# Fitting a minibinder to Protein Dr1

How can a small protein cover a surface rich in hydrocarbon and aromatic side chains while accommodating the charges and backbone groups around it? That is the problem this site on Protein Dr1 poses for a 63-residue binder with two helices.

Target sequence: MASSSGNDDDLTIPRAAINKMIKETLPNVRVANDARELVVNCCTEFIHLVSSEANEICNKSEKKTISPEHVIQALESLGFGSYISEVKEVLQECKTARQQQAELAQQEWLQMQQAAQQAQLAAASASATNQAGSSQDEEDDDDI

Starting binder: SSPSGSSSELLKFFKIMSLITLAVLYEAQARELERNGGDPEEIERLRRSARNYYRDAMDLARN

This is the structural model for those sequences.
Amino acid sequence: MASSSGNDDDLTIPRAAINKMIKETLPNVRVANDARELVVNCCTEFIHLVSSEANEICNKSEKKTISPEHVIQALESLGFGSYISEVKEVLQECKTARQQQAELAQQEWLQMQQAAQQAQLAAASASATNQAGSSQDEEDDDDI
Amino acid sequence: SSPSGSSSELLKFFKIMSLITLAVLYEAQARELERNGGDPEEIERLRRSARNYYRDAMDLARN
């Protein structure tokens, strides 16, 4: 198979991940070894097929980086249109979950910053109170 | 053989395969950029996207 600018020939197929996914997705199904290899090979061919089409779509667009939309368009072009709404849904859920995690991490960071600032202000107030207790008895004005 | 149960598992498997395909594509793009001496920050961004999609696929598989 000749290499092209789409370069789907360079795909690194994660066979171990595919096997793990089969086990996780079908936990109640015993899969004989030769049937498992058939499924892995079918999954590999699916990945090659969709990747090749998505790369062609991406190359025709002005975008230089692959995107989920290119994969969705590839699925439609290849006759998998009936699954597109499900694929869009899972992609949106993953995006939302990742955004929510980032927002929570930022909120926790800001809360830590606010807590540190409050502790610093409380420490400064305690020092000022000790100083004010001394200065209540005597202080002229040194407001500068 | 419940059609609702079997159909749900097949749709889930298809969703997972789409996420894995995305991960493979981002890794392939990162490798091509690396071969061409591209920007290390962009290469890492592409590889991070690949890792994120693999994680998303495995998270879905466990549910």

All structures and binding effects here are computed, and only experiments could confirm them. Each mutant is compared with the parent sequence, meaning the best design so far.

## 1. Q29K

Gln29, in the binder's first helix, hydrogen-bonds to the backbone of target Lys64 and Ile66 and lies against Thr65 and Ile66. Could Q29K boost affinity?

No, predicted binding stays about level, and the parent sequence stands. Lysine keeps only the packing against target Ile66, so those hydrogen bonds appear dispensable here.

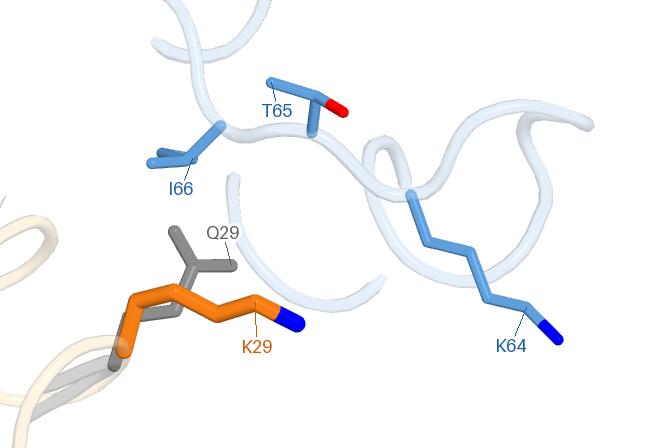
Q29K beside target Lys64, Thr65 and Ile66, with the old side chain gray, the new one orange and target residues blue. Throughout, dashed lines are the polar contacts of just the one model drawn; the text goes by what most predictions agree on, which may be fewer bonds.

## 2. Y53K

Tyr53, in the binder's second helix, just grazes target Pro68 and Leu91. Is Y53K bad news for binding?

It is predicted to be neither good nor bad, and is not adopted. Lysine forms a salt bridge with target Glu93, but the binder loses contacts elsewhere, including Tyr26's backbone hydrogen bond. Gains and losses may cancel.

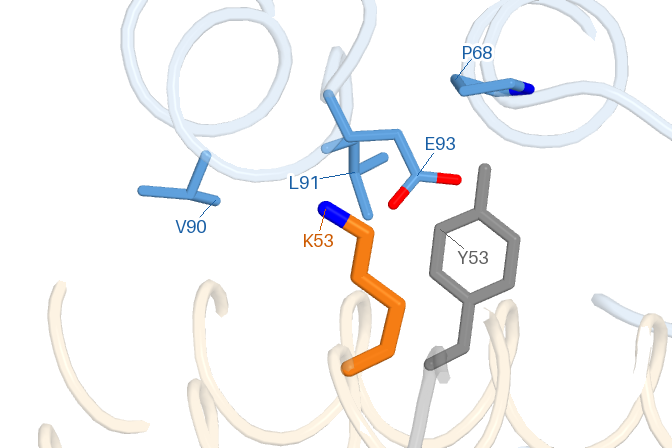
Y53K with target Pro68, Val90, Leu91 and Glu93.

## 3. F14A

The binder's Phe14, in the first helix, nestles against target Phe46, Phe80 and Tyr83. Does F14A enhance binding?

No, it reduces predicted binding, so phenylalanine stays. Alanine reaches only target Tyr83, and probably leaves a gap in this aromatic cluster.

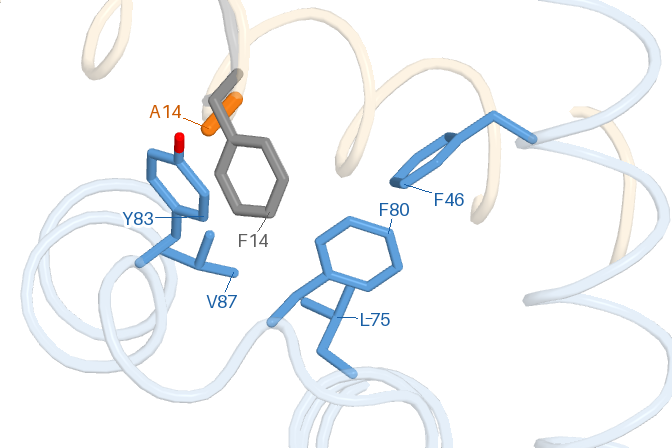
F14A amid target Phe46, Leu75, Phe80, Tyr83 and Val87.

## 4. Y54F

Tyr54, in the binder's second helix, rests on target Pro14. Suppose Y54F were introduced: what would happen to binding?

It is predicted to weaken greatly, and the replacement is discarded. No reliable bound arrangement emerges. Only a hydroxyl has gone, which suggests that this group matters, although the ring's contact with proline does not explain why.

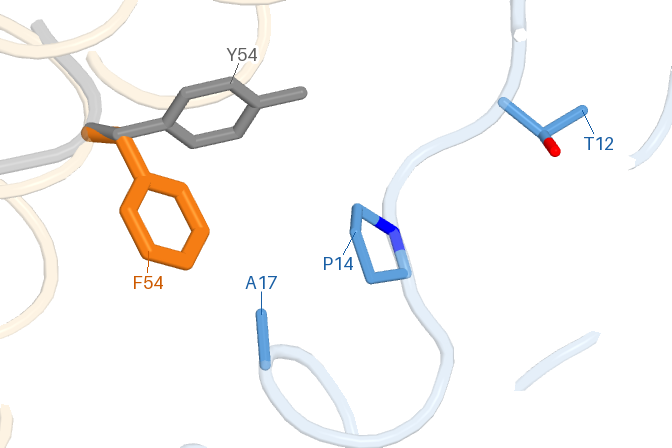
Y54F near target Thr12, Pro14 and Ala17.

## 5. R62A

Arg62, late in the binder's second helix, brushes target Glu24. Would you keep R62A or drop it?

Either would do, since predicted binding hardly shifts; the parent sequence is retained. Alanine also only skims target Glu24, suggesting that arginine's charge contributes little.

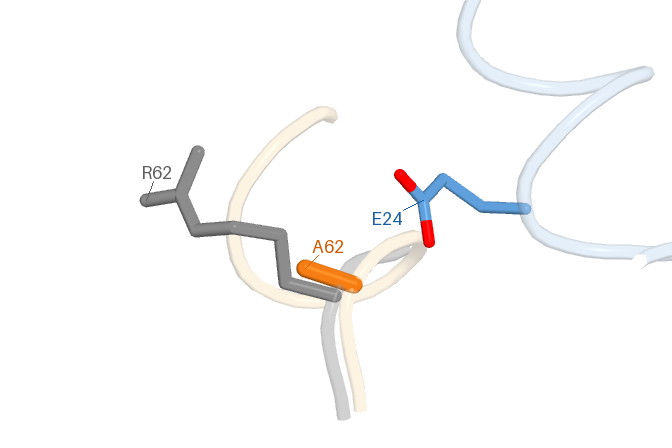
R62A beside target Glu24.

## 6. N63Q

Asn63, the binder's last residue, follows the second helix and makes no lasting contact with the target. Could N63Q boost affinity?

Yes, predicted binding improves, and this mutant becomes the parent sequence. Glutamine, one methylene longer, makes no lasting contact either, and binder Arg31 loses its hydrogen bond to the backbone of target Asp10. The contacts leave this gain unexplained.

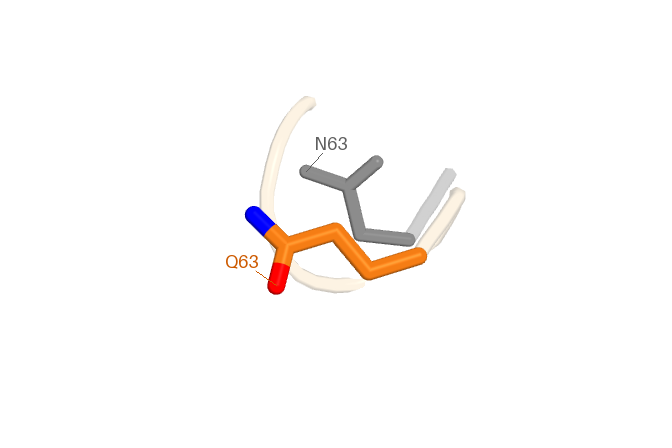
N63Q, with no target residue close enough to be drawn.

## 7. L10S

Leu10, early in the binder's first helix, leans on target Tyr83. Is L10S bad news for binding?

No, the prediction is essentially unchanged, and leucine remains. Serine has no persistent contact with the target. The loss may be cheap because binder Leu11 and Phe14 also cover target Tyr83.

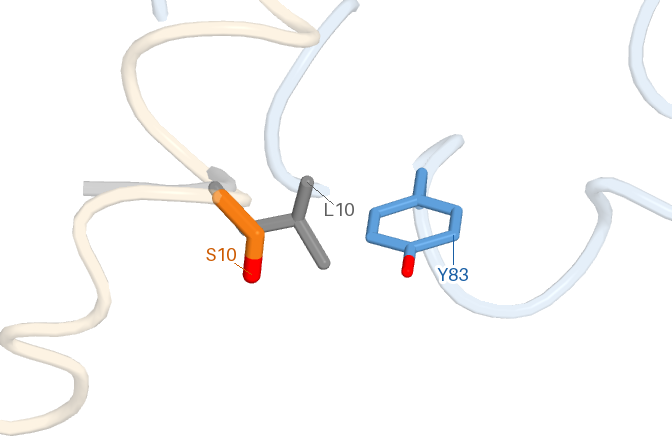
L10S next to target Tyr83.

## 8. T21Y

Thr21, midway along the binder's first helix, sits against target Val50. Does T21Y enhance binding?

No, predicted binding falls sharply, and the mutant is set aside. The binder can no longer be placed on the target with confidence. A likely reason is that tyrosine's rigid ring needs more room than this closely fitted spot offers.

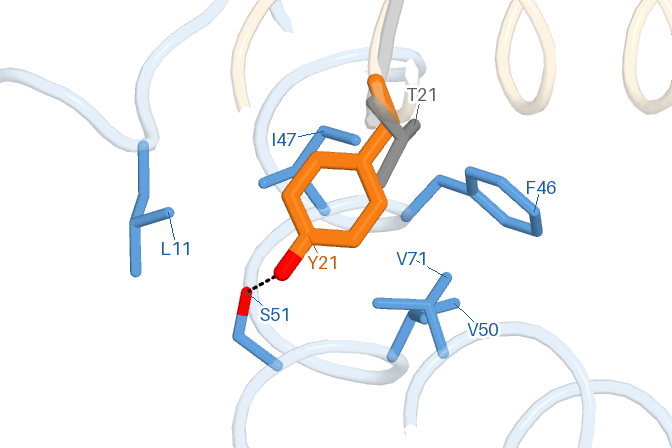
T21Y among target Leu11, Phe46, Ile47, Val50, Ser51 and Val71.

## 9. S18I

The binder's Ser18, in the first helix, touches target Val87. Suppose S18I were introduced: how would binding respond?

It is predicted to improve, and S18I joins N63Q in the parent sequence. Isoleucine reaches target Phe46 and Leu75 as well as Val87, and binder Phe14 now meets Val87 too, although a few contacts elsewhere lapse. Branched hydrocarbon probably fills a nonpolar hollow that the small, polar serine left partly empty.

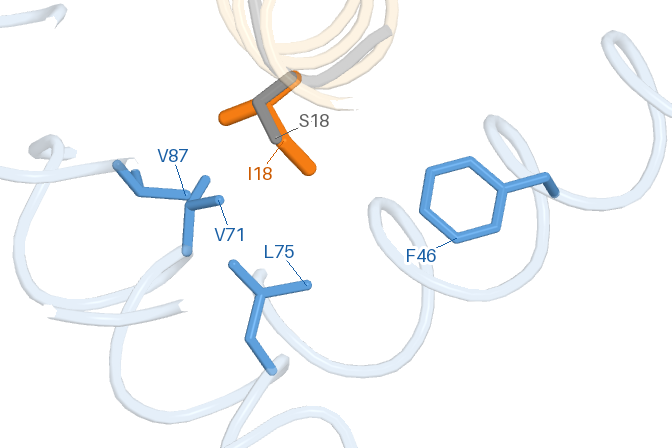
S18I with target Phe46, Val71, Leu75 and Val87.

## 10. L60F

Leu60, in the binder's second helix, has only a glancing contact with target Val90. Would you keep L60F or drop it?

Drop it; predicted binding suffers. Phenylalanine does settle against target Val90, but binder Gln29 trades its backbone hydrogen bonds for one to target Asn55, and binder Arg35 loses a salt bridge with target Asp10. The larger ring may disturb the fit elsewhere.

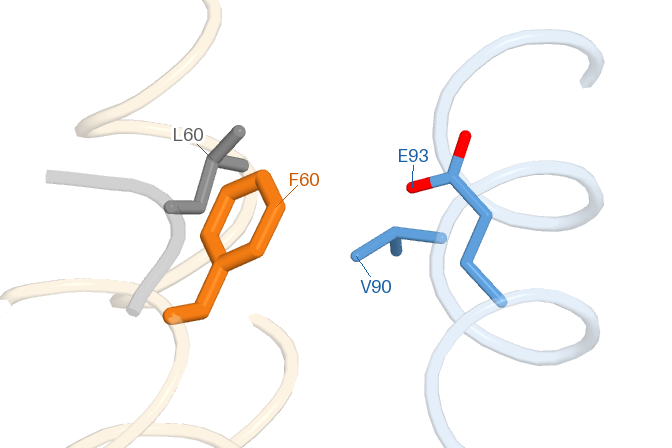
L60F near target Val90 and Glu93.

## 11. T21I

In the current parent sequence, the binder's Thr21 contacts target Val50 and Ser51. Could T21I boost affinity?

No, computed binding stays roughly level, so threonine is retained. Isoleucine adds target Ile47 and Val71, while binder Phe14, Ile18 and Val24 each give up a contact. Its branched shape seems to fit where tyrosine does not, but it may redistribute packing more than improve it.

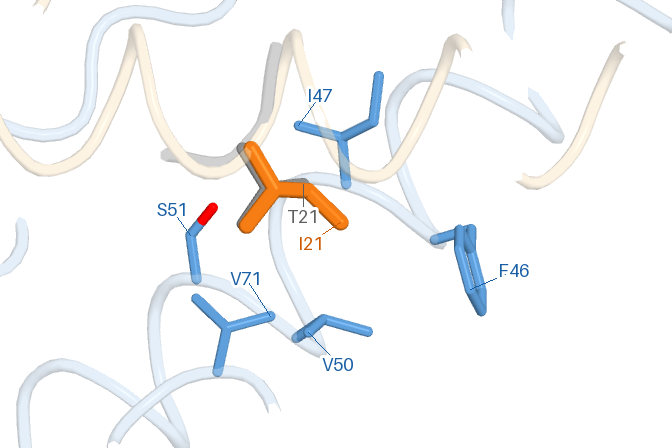
T21I among target Phe46, Ile47, Val50, Ser51 and Val71.

## 12. K15W

Lys15, in the binder's first helix, lies along target Glu86 and Val90 and forms a salt bridge with Glu86. Is K15W bad news for binding?

Yes, the prediction is much worse, and lysine stays. No dependable binding geometry is found. Tryptophan removes the positive charge and adds a bulky ring, and either could be responsible.

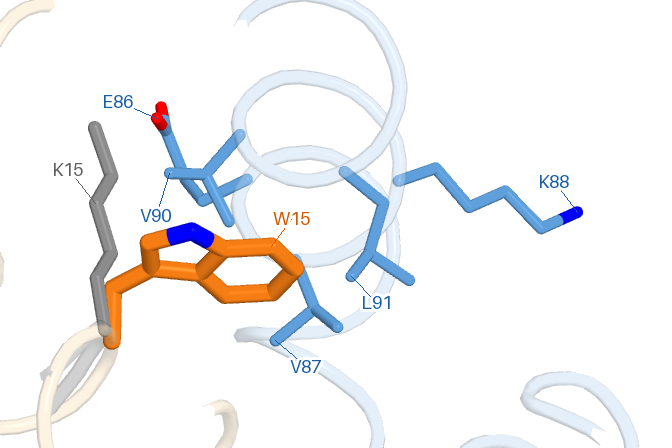
K15W laid onto the earlier design's pose, with target Glu86, Val87, Lys88, Val90 and Leu91.

## 13. F14Y

The binder's Phe14 now touches target Phe46, Phe80, Tyr83 and Val87. Does F14Y enhance binding?

No, it greatly reduces predicted binding and is rejected. Of those partners, tyrosine keeps only Tyr83; the binder shifts position, and its Lys15 and Arg35 lose their salt bridges. The hydroxyl probably finds neither room nor a polar partner in the pocket. Together with F14A, this suggests a need for a large, wholly nonpolar side chain.

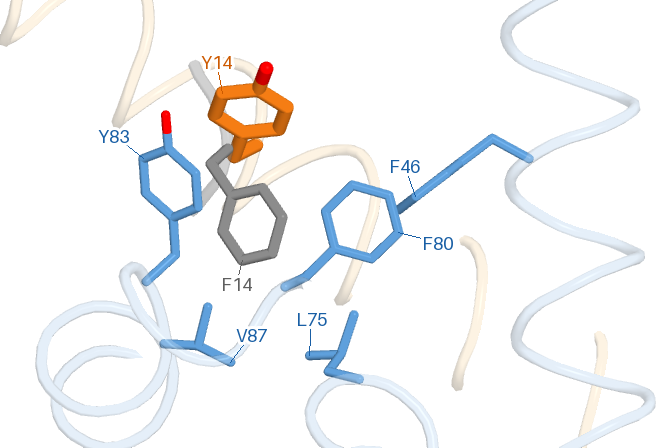
F14Y amid target Phe46, Leu75, Phe80, Tyr83 and Val87.

## 14. F13K

Phe13, in the binder's first helix, packs against target Met21 and Cys43. Suppose F13K were introduced: what would become of binding?

It is expected to weaken severely, so phenylalanine is kept. Lysine leaves both partners and touches target Thr25 instead. These sulfur-containing side chains probably suit an aromatic ring far better than a charged amine, which is costly to remove from water.

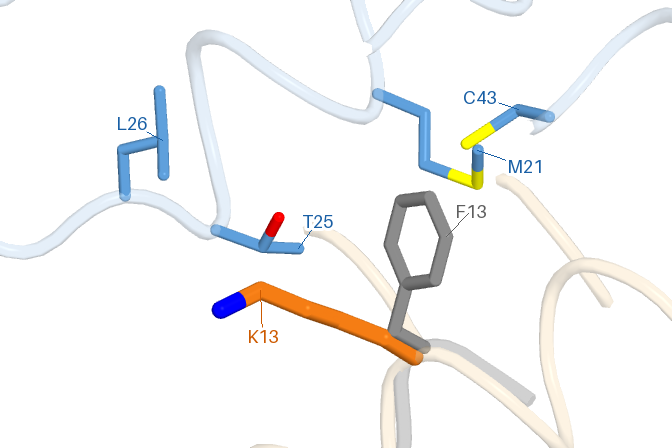
F13K with target Met21, Thr25, Leu26 and Cys43.

## 15. K15L

The binder's Lys15 still pairs with target Glu86 and rests against Val90. Would you keep K15L or drop it?

Drop it; modelled binding declines, though less than with tryptophan. Leucine touches target Glu86, Val87 and Val90 but cannot form the salt bridge. Both replacements here remove the charge, suggesting that it matters, while tryptophan's bulk may carry a further penalty.

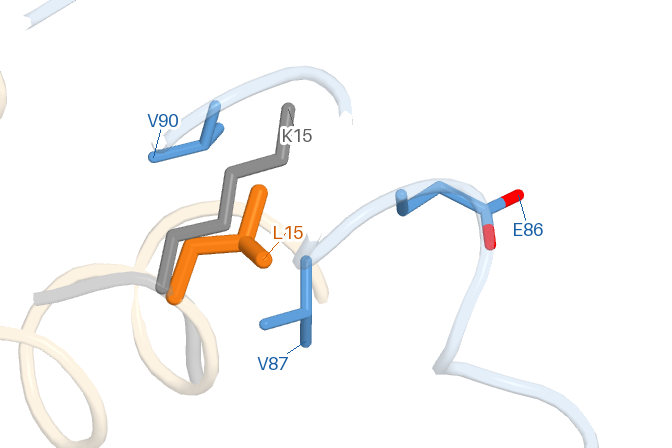
K15L beside target Glu86, Val87 and Val90.

## 16. I16M

Ile16, in the binder's first helix, contacts target Met21. Could I16M boost affinity?

No, predicted binding remains about the same, and the parent sequence is unchanged. Methionine keeps target Met21 and adds Thr25, while binder Phe14 and Met17 shed some contacts. Either nonpolar side chain seems adequate here.

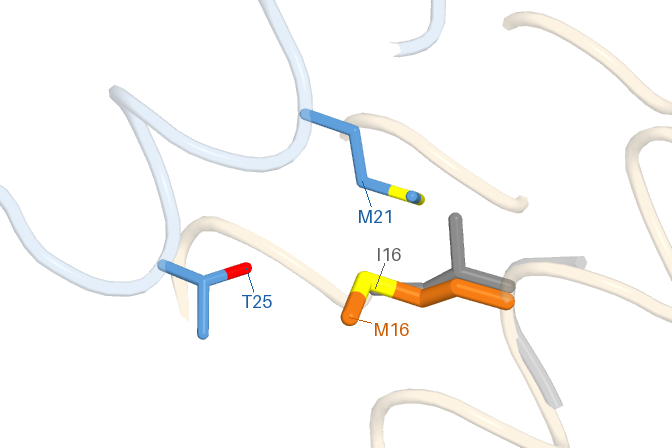
I16M next to target Met21 and Thr25.

## What Protein Dr1 wants from a binder

The best design is S18I/N63Q, predicted to bind far better than the starting binder.

Final sequence: SSPSGSSSELLKFFKIMILITLAVLYEAQARELERNGGDPEEIERLRRSARNYYRDAMDLARQ

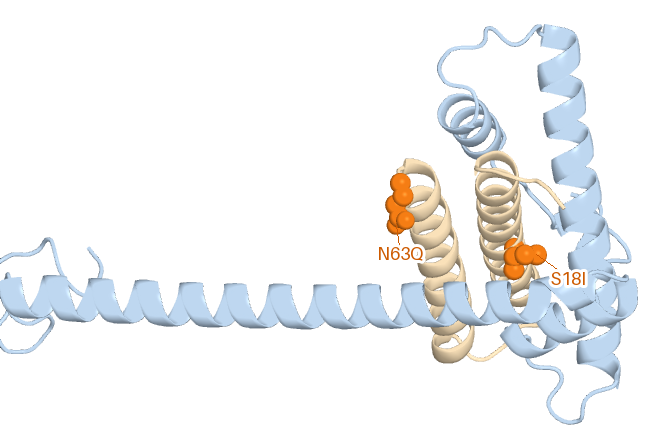
The whole final complex, with the target pale blue, the binder pale orange and the side chains that differ from the start as orange spheres.

The predictions favor a closely fitted nonpolar face on the binder's first helix. Phe13 covers target Met21 and Cys43, Phe14 enters the target's aromatic cluster, and Ile18 reaches target Phe46, Leu75 and Val87. Binder position 21 accepts a modest branched side chain, threonine or isoleucine. The binder's Met17, Leu22, Val24 and Leu25 extend this face, though no mutant tests them.

Around that core, the predictions favor binder Lys15 opposite target Glu86, and binder Tyr54, hydroxyl included, against target Pro14. Gln63 is also favored, for no evident structural reason. Binder positions 10, 16, 29, 53 and 62 each tolerate the one replacement tried.

On the binder, the predictions argue against lysine at 13, shrinking the ring or adding a hydroxyl at 14, swapping the charge at 15 for a hydrophobic group, and aromatic bulk at 21 or 60. Extra local contacts alone do not ensure better predicted binding: a side chain must suit its surroundings and preserve the rest of the fit.